# Exploring a minibinder's interface with UbiE

The target is the ubiquinone/menaquinone biosynthesis C-methyltransferase UbiE from Eubacteriales, possibly just one domain of it. The site is a largely hydrophobic surface of helices and strands, bordered by loops and a few charged side chains.

Target sequence: MILSDIGAGTGIFSFPAAKISSNDIYALEISDSMIELLKNRTTEQNTKNIIIKKVDSNVLPLDNNSCDMAIMVTVLHEIEDKEYMLNEIKRVLKEKGRLMIIEFHKRKTPMGPPIDNRLSEEYVEEICNDNQLKTIEKFSLGDNFYCAIFET

Starting binder, 71 residues: MLTETQKELLERIKEKYDIDEEEFRELQEAYLIYIRFFKFIEAESEEEAFEIFVDNYPEIREYIKEFVRRN

The two are predicted to dock like this:
């Protein structure tokens, strides 16, 4: 199962994934400093199956139907043209591919960005469904986050 | 969500690494995220996902700190 980590940061999901899977993991990032951190960490850990790619816009640097699954953890709320990004995700996902989104609850929480910058669970489900990403599962993750899983 | 066995193990991790209550709360929440993530990508069961988490804990602790700092 091939994973795309959209907005990988320092690889807090990509590196654990690489330890349990022999398949390629695409670590996608817009920040040159995060990309440098990712490269250094792959060397330090001798990780062979993480492929780091820079995202210069909302266009994902991946081929059509190249991934079985994708994640966006605390990334979607930062993206201006969310519909464009969701359609790029659909493009790179294989048929029956899955997308996991984790975001802050749009309410007072112990941590997180300003509430006005957050996305409600209802809104995320609506924009994904409106873009033909079918809801598979939804649940809270502790006090701060919700998780929603979609299928193409 | 956490089983009694999982709570007990997280308490032992708390003691072993001298984790204060605020960090422990963050650990418990991050554990839920990672268990679901491991189940999403590979693990066939929560027991398998739990074992992956425990086997990699020192590194995951640093990832939790990075995640908190990021957000």
């Amino acid at each position: 199962m091939i994973l795309s980590d959209i907005g990988a940061g320092t690889g807090i999901f990509s590196f654990p994934a690489a330890k349990i899977s022999s398949n390629d993991i695409y670590a996608l990032e817009i920040s040159d400093s995060m990309i440098e951190l990712l490269k250094n960490r792959t060397t330090e850990q001798n990780t062979k199956n993480i492929i780091i790619k820079k995202v210069d816009s909302n266009v994902l640097p991946l081929d059509n139907n190249s991934c079985d699954m994708a994640i966006m953890v605390t990334v979607l709320h930062e993206i201006e043209d969310k519909e464009y990004m969701l359609n790029e995700i659909k493009r790179v996902l294989k048929e029956k591919g899955r997308l996991m989104i984790i975001e802050f609850h749009k309410r007072k929480t112990p941590m997180g960005p300003p509430i006005d910058n957050r996305l409600s669970e209802e809104y995320v489900e609506e924009i994904c469904n409106d873009n033909q990403l079918k809801t598979i599962e939804k649940f809270s993750l502790g006090d701060n986050f919700y998780c929603a899983i979609f299928e193409t | 969500m956490l089983t009694e066995t999982q709570k007990e193990l997280l308490e032992r991790i708390k003691e072993k690494y001298d984790i204060d209550e605020e960090e422990f709360r963050e650990l418990q929440e991050a554990y839920l995220i990672y268990i679901r993530f491991f189940k999403f990508i590979e693990a066939e069961s929560e027991e398998e996902a739990f074992e992956i988490f425990v086997d990699n804990y020192p590194e995951i602790r640093e990832y939790i700190k990075e995640f908190v700092r990021r957000n």

The binder meets this site mainly through its second and third helices. All structures and binding outcomes here come from computation, and none has been measured. Each step makes one change to the best design so far and is compared with it.

## Step 1

Q: Binder Y63, in helix 3, lies against target I12 and P16 and hydrogen-bonds to target Q45. What does Y to L at position 63 do?

A: Computed binding stays about level, and the change is not kept. Leucine still touches I12 and P16 but loses the hydrogen bond, suggesting that this bond is dispensable.

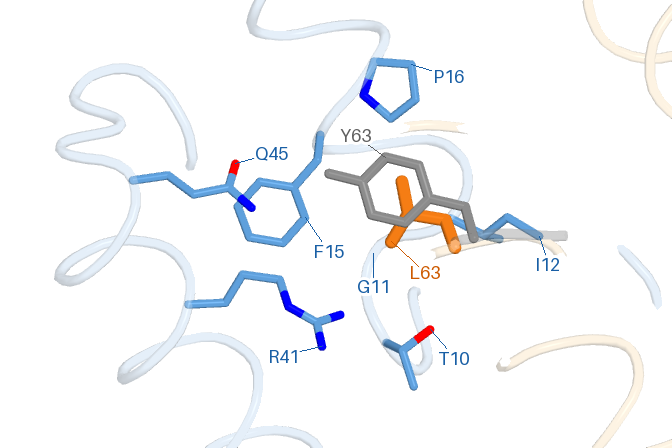
Y to L at position 63, with the old side chain gray, the new one orange, and target residues including I12, P16 and Q45 blue. Only one of the repeated predictions is pictured each time, with dashes for its possible hydrogen bonds; the text counts only contacts that most of the models share.

## Step 2

Q: In helix 2, binder I41 nestles among target L3, A17, I20 and M69. What follows from I to G at position 41?

A: The modelled interaction gets far weaker, so isoleucine stays. No reliable bound arrangement emerges. Glycine probably leaves a hydrophobic hollow unfilled and may also loosen the helix.

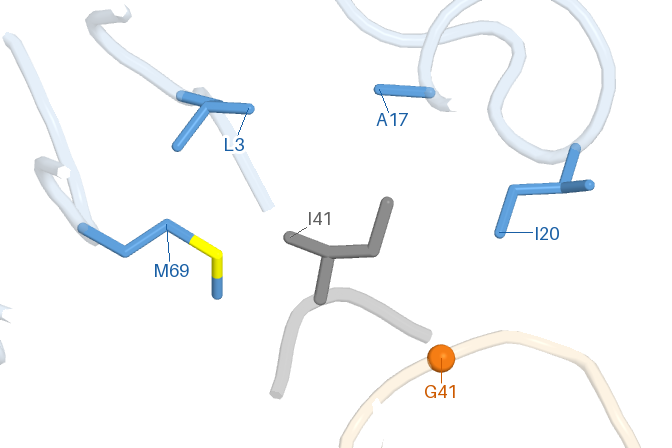
I to G at position 41, overlaid on the earlier pose beside target L3, A17, I20 and M69.

## Step 3

Q: Binder I52, in helix 3, touches target I20. How does I to V at position 52 fare?

A: Predicted binding hardly moves, and isoleucine is retained. Valine still reaches I20, so this contact seems not to need the extra carbon.

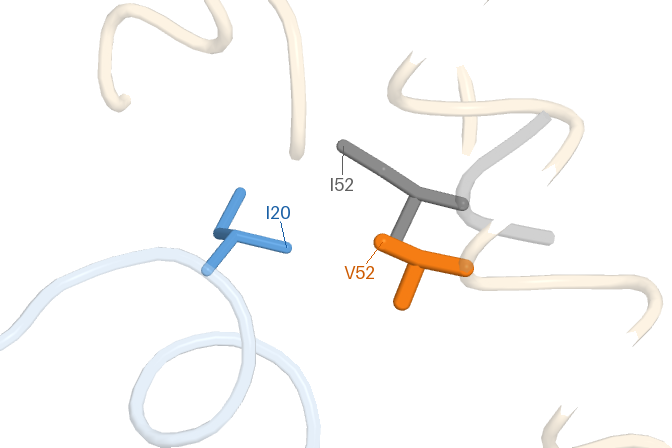
I to V at position 52, next to target I20.

## Step 4

Q: What happens with I to P at position 41, where the binder's isoleucine contacts target L3, A17, I20 and M69?

A: There is a large predicted loss, and the change is dropped. The binder cannot be placed with confidence. Proline lacks the backbone NH that a helix uses for hydrogen bonding, so it likely distorts helix 2.

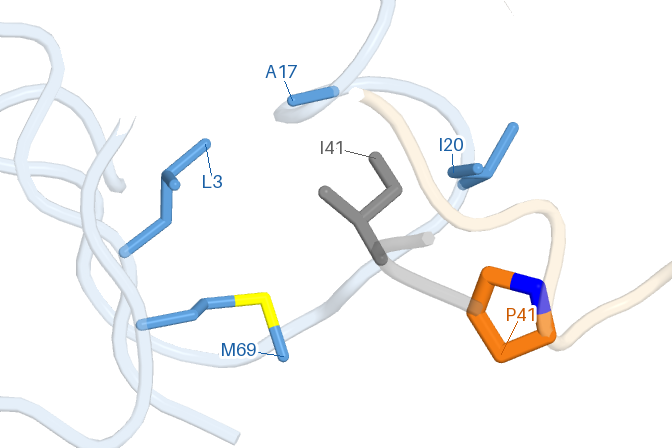
I to P at position 41, superimposed on the earlier pose with target L3, A17, I20 and M69.

## Step 5

Q: Y to V at position 63 replaces the binder tyrosine that meets target I12, P16 and Q45. What is the effect?

A: Computed binding goes down, and tyrosine stays. Valine touches only I12. It is short and branches right beside the backbone, a shape that may both limit its reach and suit the helix poorly.

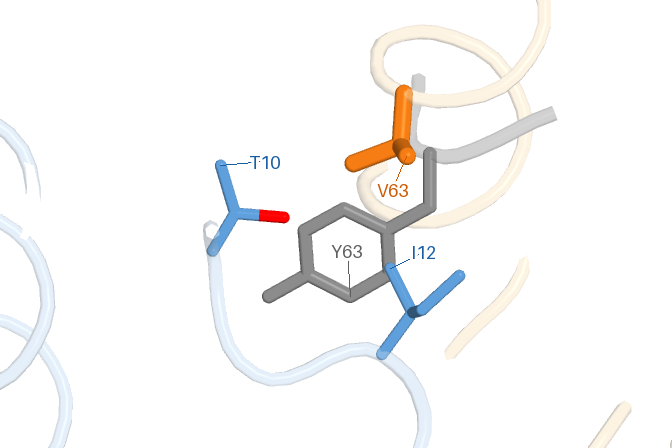
Y to V at position 63 near target T10 and I12, with the old binder overlaid on the new pose.

## Step 6

Q: Binder I41 sits against target L3, A17, I20 and M69. What comes of I to A at position 41?

A: The change is predicted to impair binding severely and is discarded. Alanine only grazes target M1, I20 and S21, and binder E29 loses hydrogen bonds to target D143 and N144. Since alanine favors helices, the missing hydrophobic bulk is the likely cause.

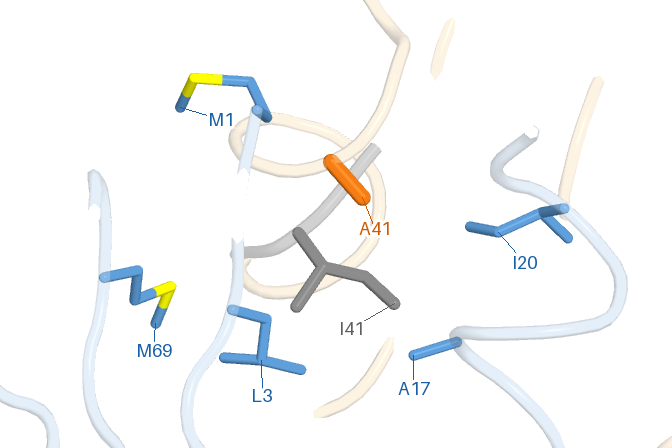
I to A at position 41, among target M1, L3, A17, I20 and M69.

## Step 7

Q: How does the binder respond to Y to I at position 63, where tyrosine contacts target I12, P16 and Q45?

A: The modelled interaction gets weaker, so the change is set aside. Like valine, isoleucine reaches only I12. Its isomer leucine is tolerated, which points to branching beside the backbone as the problem.

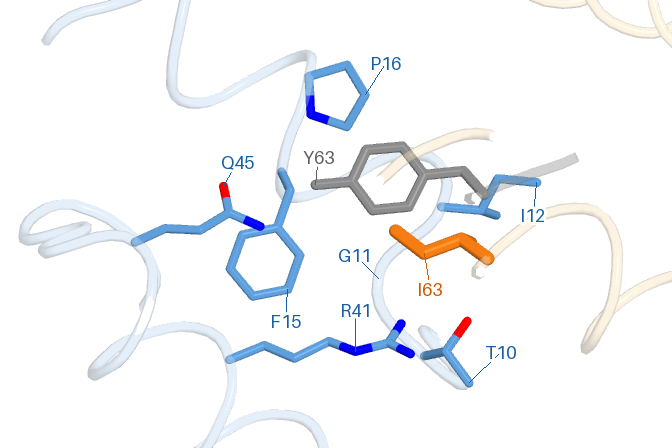
Y to I at position 63, with target residues including I12, P16 and Q45.

## Step 8

Q: Y to W at position 63 enlarges the binder ring that meets target I12, P16 and Q45. What results?

A: Computed binding is about the same, and tyrosine remains. Tryptophan touches target I12 and V73. Binder R70 and N71 gain contacts with target P113 and P110, while those with target F145 from binder F67 and target F104 from binder N71 disappear. These shifts may cancel out.

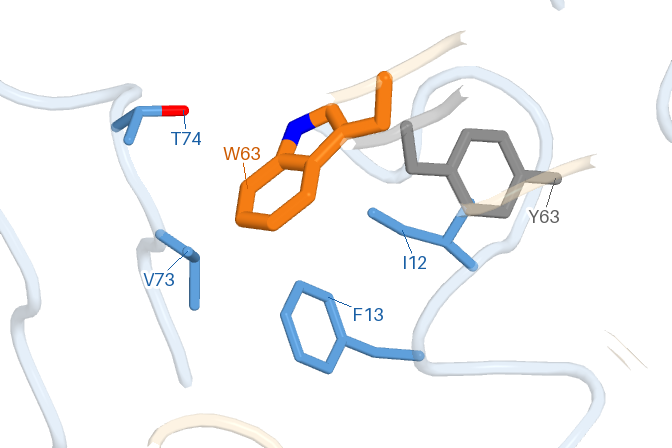
Y to W at position 63 near target I12, F13, V73 and T74, with the old binder placed on the new pose.

## Step 9

Q: Binder I33, in helix 2, rests on target F13, L141 and F145. What does I to R at position 33 bring?

A: It brings a large predicted loss and is not kept. No dependable pose is found, plausibly because burying arginine's charge among nonpolar side chains is costly.

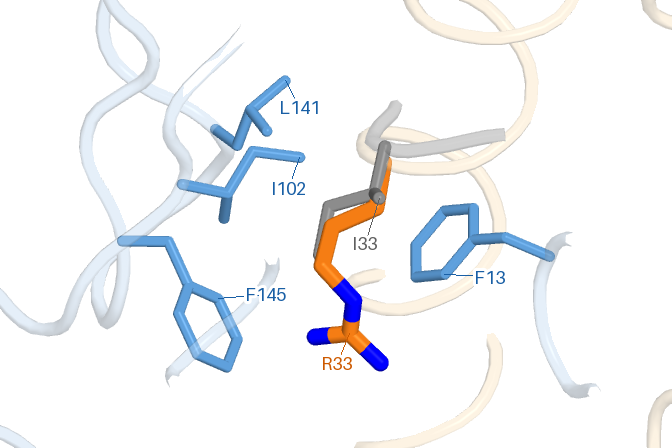
I to R at position 33, beside target F13, I102, L141 and F145.

## Step 10

Q: One helical turn along, binder F37 contacts target L3, F13, A17 and I71. What about F to D at position 37?

A: Computed binding goes down sharply, and phenylalanine stays. The binder's placement becomes uncertain. Aspartate removes a broad ring and adds a charge, probably a poor match for this oily surface.

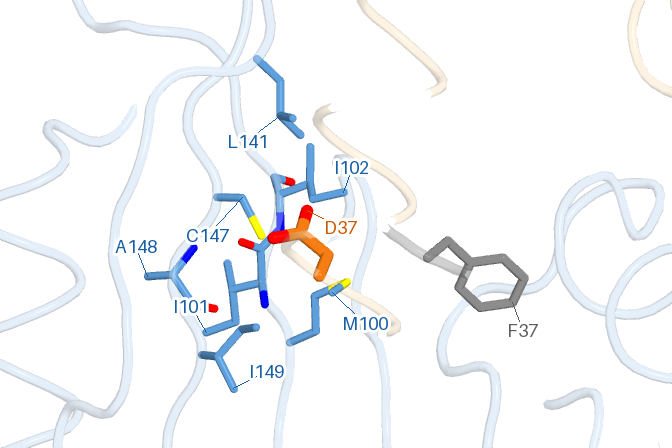
F to D at position 37, overlaid on the earlier pose with target residues including M100, I102, L141 and I149.

## Step 11

Q: Late in helix 3, binder V68 leans on target M111. How does V to S at position 68 turn out?

A: The modelled interaction is essentially unchanged, and valine is retained. Serine only brushes M111, while other contacts come and go. The M111 contact appears to contribute little.

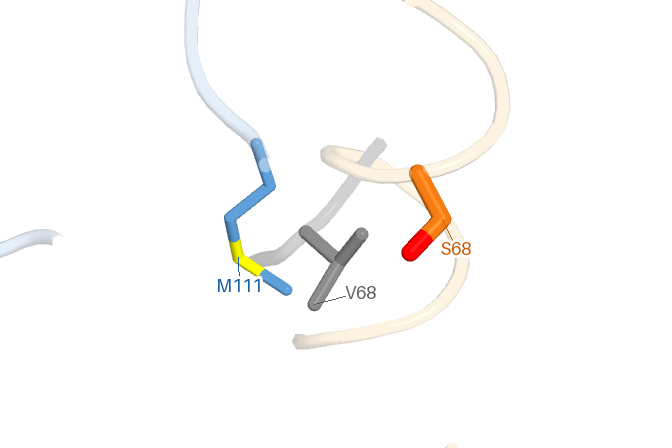
V to S at position 68 near target M111, with the old binder superimposed on the new pose.

## Step 12

Q: Binder Y63 still contacts target I12, P16 and Q45. What happens with Y to Q at position 63?

A: Computed binding goes up, making this the best design so far. Glutamine lies against target I12, F15 and P16, and binder N56, E59 and I60 gain packing with target I20, K19 and P16, respectively. A slender, flexible side chain may let helix 3 settle more closely against the target.

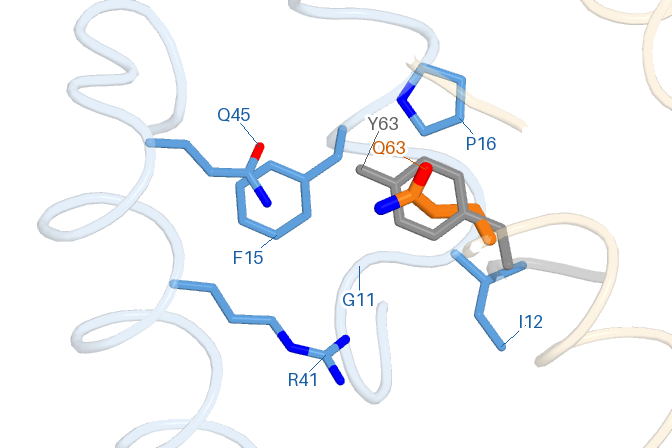
Y to Q at position 63, with target residues including I12, F15 and P16.

## Step 13

Q: In the design now carrying Q63, helix 3 residue E66 hydrogen-bonds to target T10, touches target I12 and forms a salt bridge with target R41. What does E to V at position 66 do?

A: The modelled interaction gets much weaker, so glutamate stays. Valine makes no lasting target contact, and the packing just gained by binder N56, E59 and I60 disappears. Glutamate's polar links likely help position the helix.

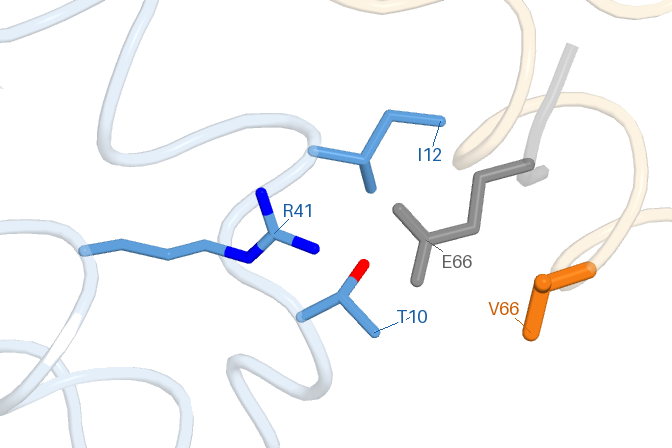
E to V at position 66, beside target T10, I12 and R41.

## Step 14

Q: Binder R70, at the end of helix 3, touches target T10 and I12 and hydrogen-bonds to T10. How does R to S at position 70 fare?

A: Little difference in binding is predicted, and arginine remains. Serine has no stable contact with the target, so arginine's contacts here seem expendable.

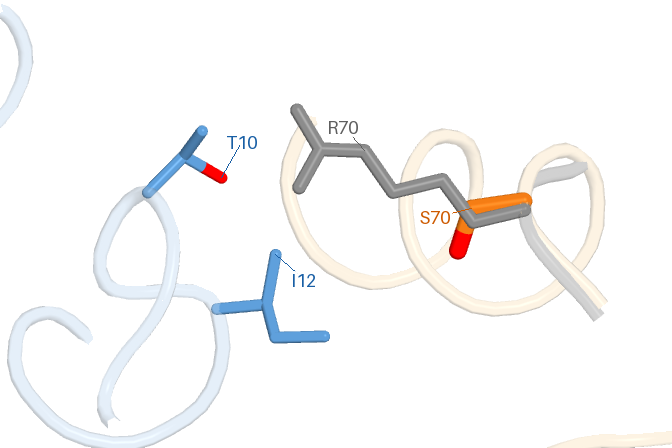
R to S at position 70, near target T10 and I12.

## Step 15

Q: What follows from I to W at position 52, where the binder's isoleucine touches target I20?

A: The predicted loss is large, and the change is dropped. Tryptophan instead meets target F15 and P16 and hydrogen-bonds to target Q45, while binder N56 and E59 lose their packing against target I20 and K19. The bulky ring probably forces a less favorable placement of helix 3.

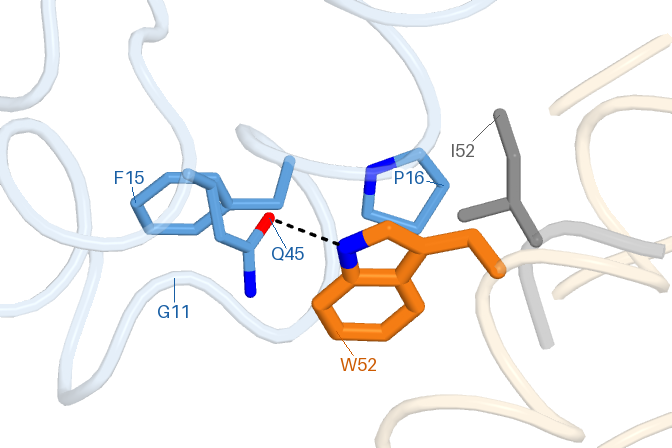
I to W at position 52 near target G11, F15, P16 and Q45, with the old binder overlaid on the new pose.

## Step 16

Q: Binder Y34, in helix 2, rests against target F13 and P16 and hydrogen-bonds to the backbone of target I12. What comes of Y to F at position 34?

A: The change is predicted to improve binding, and F34 joins Q63 in the best design so far. The ring keeps F13 and P16 and trades the hydrogen bond for packing against I12. Binder M1 and E29 also gain hydrogen bonds to target D143. Perhaps the hydroxyl's bond does not repay the cost of removing it from water.

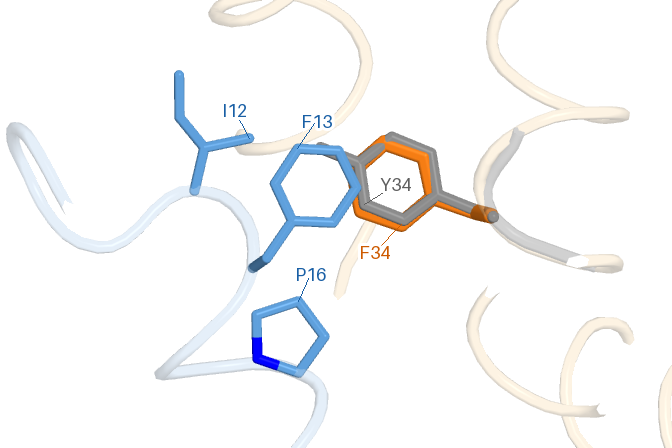
Y to F at position 34, beside target I12, F13 and P16.

## Step 17

Q: I to L at position 41 swaps in an isomer where the binder contacts target L3, A17, I20 and M69. What is the effect?

A: Computed binding goes down steeply, and isoleucine stays. Leucine keeps L3 and A17 but misses I20 and M69, and binder F37 loses contact with target M100. This hollow apparently selects for shape as well as hydrophobicity.

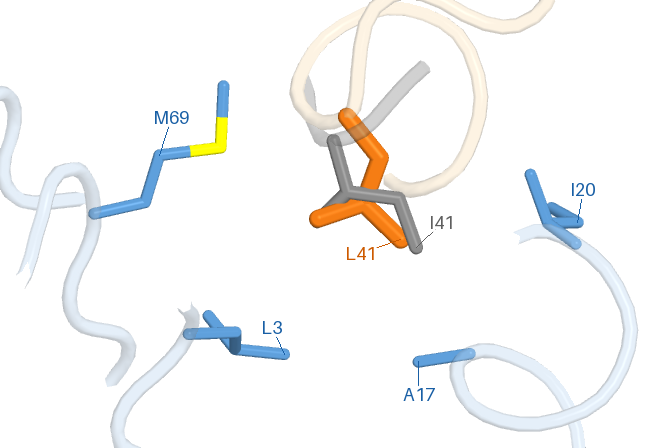
I to L at position 41, among target L3, A17, I20 and M69.

## Step 18

Q: In the best design so far, binder R70 only skims target G9, T10 and I12. What does R to P at position 70 do?

A: The modelled interaction gets far weaker, and the change is discarded. Proline contacts target F104 and G112, while distant binder E29 loses contacts with target N144. Since serine is tolerated in step 14, proline's constrained backbone is the likelier cause, perhaps bending the helix end and shifting the binder.

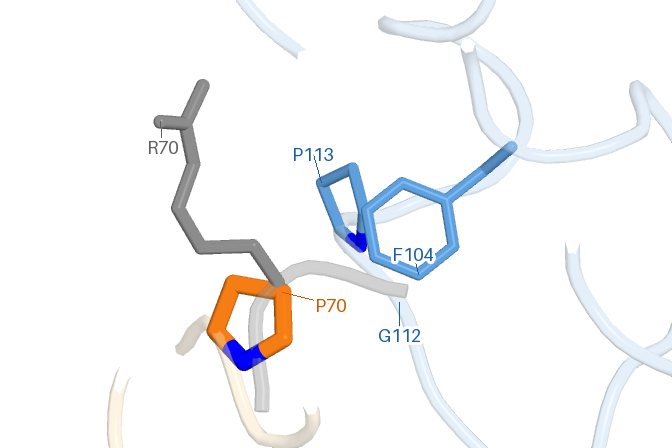
R to P at position 70 near target F104, G112 and P113, with the old binder placed on the new pose.

## Step 19

Q: Binder F38, in helix 2, covers target P16 and I20. How does F to D at position 38 turn out?

A: It is predicted to impair binding greatly, so phenylalanine remains. No trustworthy complex emerges. A short, charged side chain is probably unable to replace the ring over these nonpolar residues.

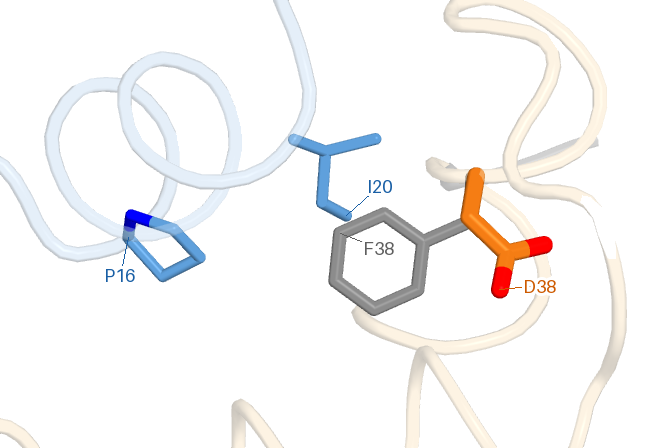
F to D at position 38, superimposed on the earlier pose beside target P16 and I20.

## The resulting design

The best design overall comes from step 16 and carries two changes: Y to Q at position 63 and Y to F at position 34. Its computed binding is far stronger than that of the start, and its interface is predicted with confidence.

Final sequence: MLTETQKELLERIKEKYDIDEEEFRELQEAYLIFIRFFKFIEAESEEEAFEIFVDNYPEIREQIKEFVRRN

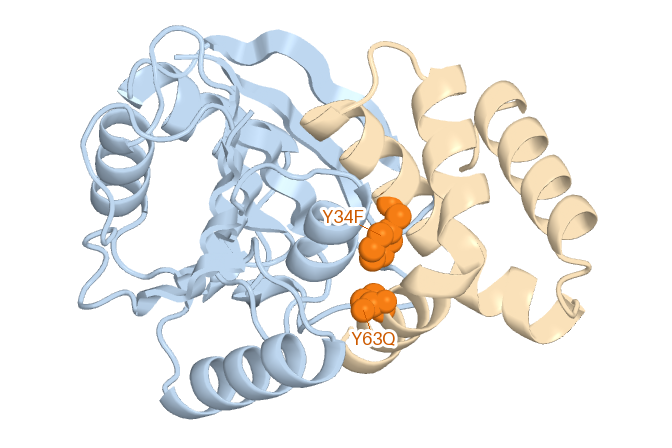
The whole final complex, with the target pale blue, the binder pale orange, and the changed binder side chains F34 and Q63 as orange spheres.

## What this target wants from a binder

The predictions favor a closely fitted hydrophobic face on helix 2, built from binder I33, F34, F37, F38 and I41. Position 41 is especially selective, with even leucine falling far short of isoleucine. At position 34, phenylalanine is preferred to tyrosine despite the lost hydrogen bond. Binder E29, R36 and F40 also contact the target, but their importance is untested.

On helix 3, the predictions favor glutamate at position 66, facing target T10 and R41, glutamine at 63, and a modest aliphatic residue such as isoleucine or valine at 52. Binder positions 68 and 70 each tolerate serine.

They argue against charged replacements on the hydrophobic face (arginine at 33, aspartate at 37 or 38), small residues at 41, tryptophan at 52, valine or isoleucine at 63, valine at 66, and proline at either 41 or 70.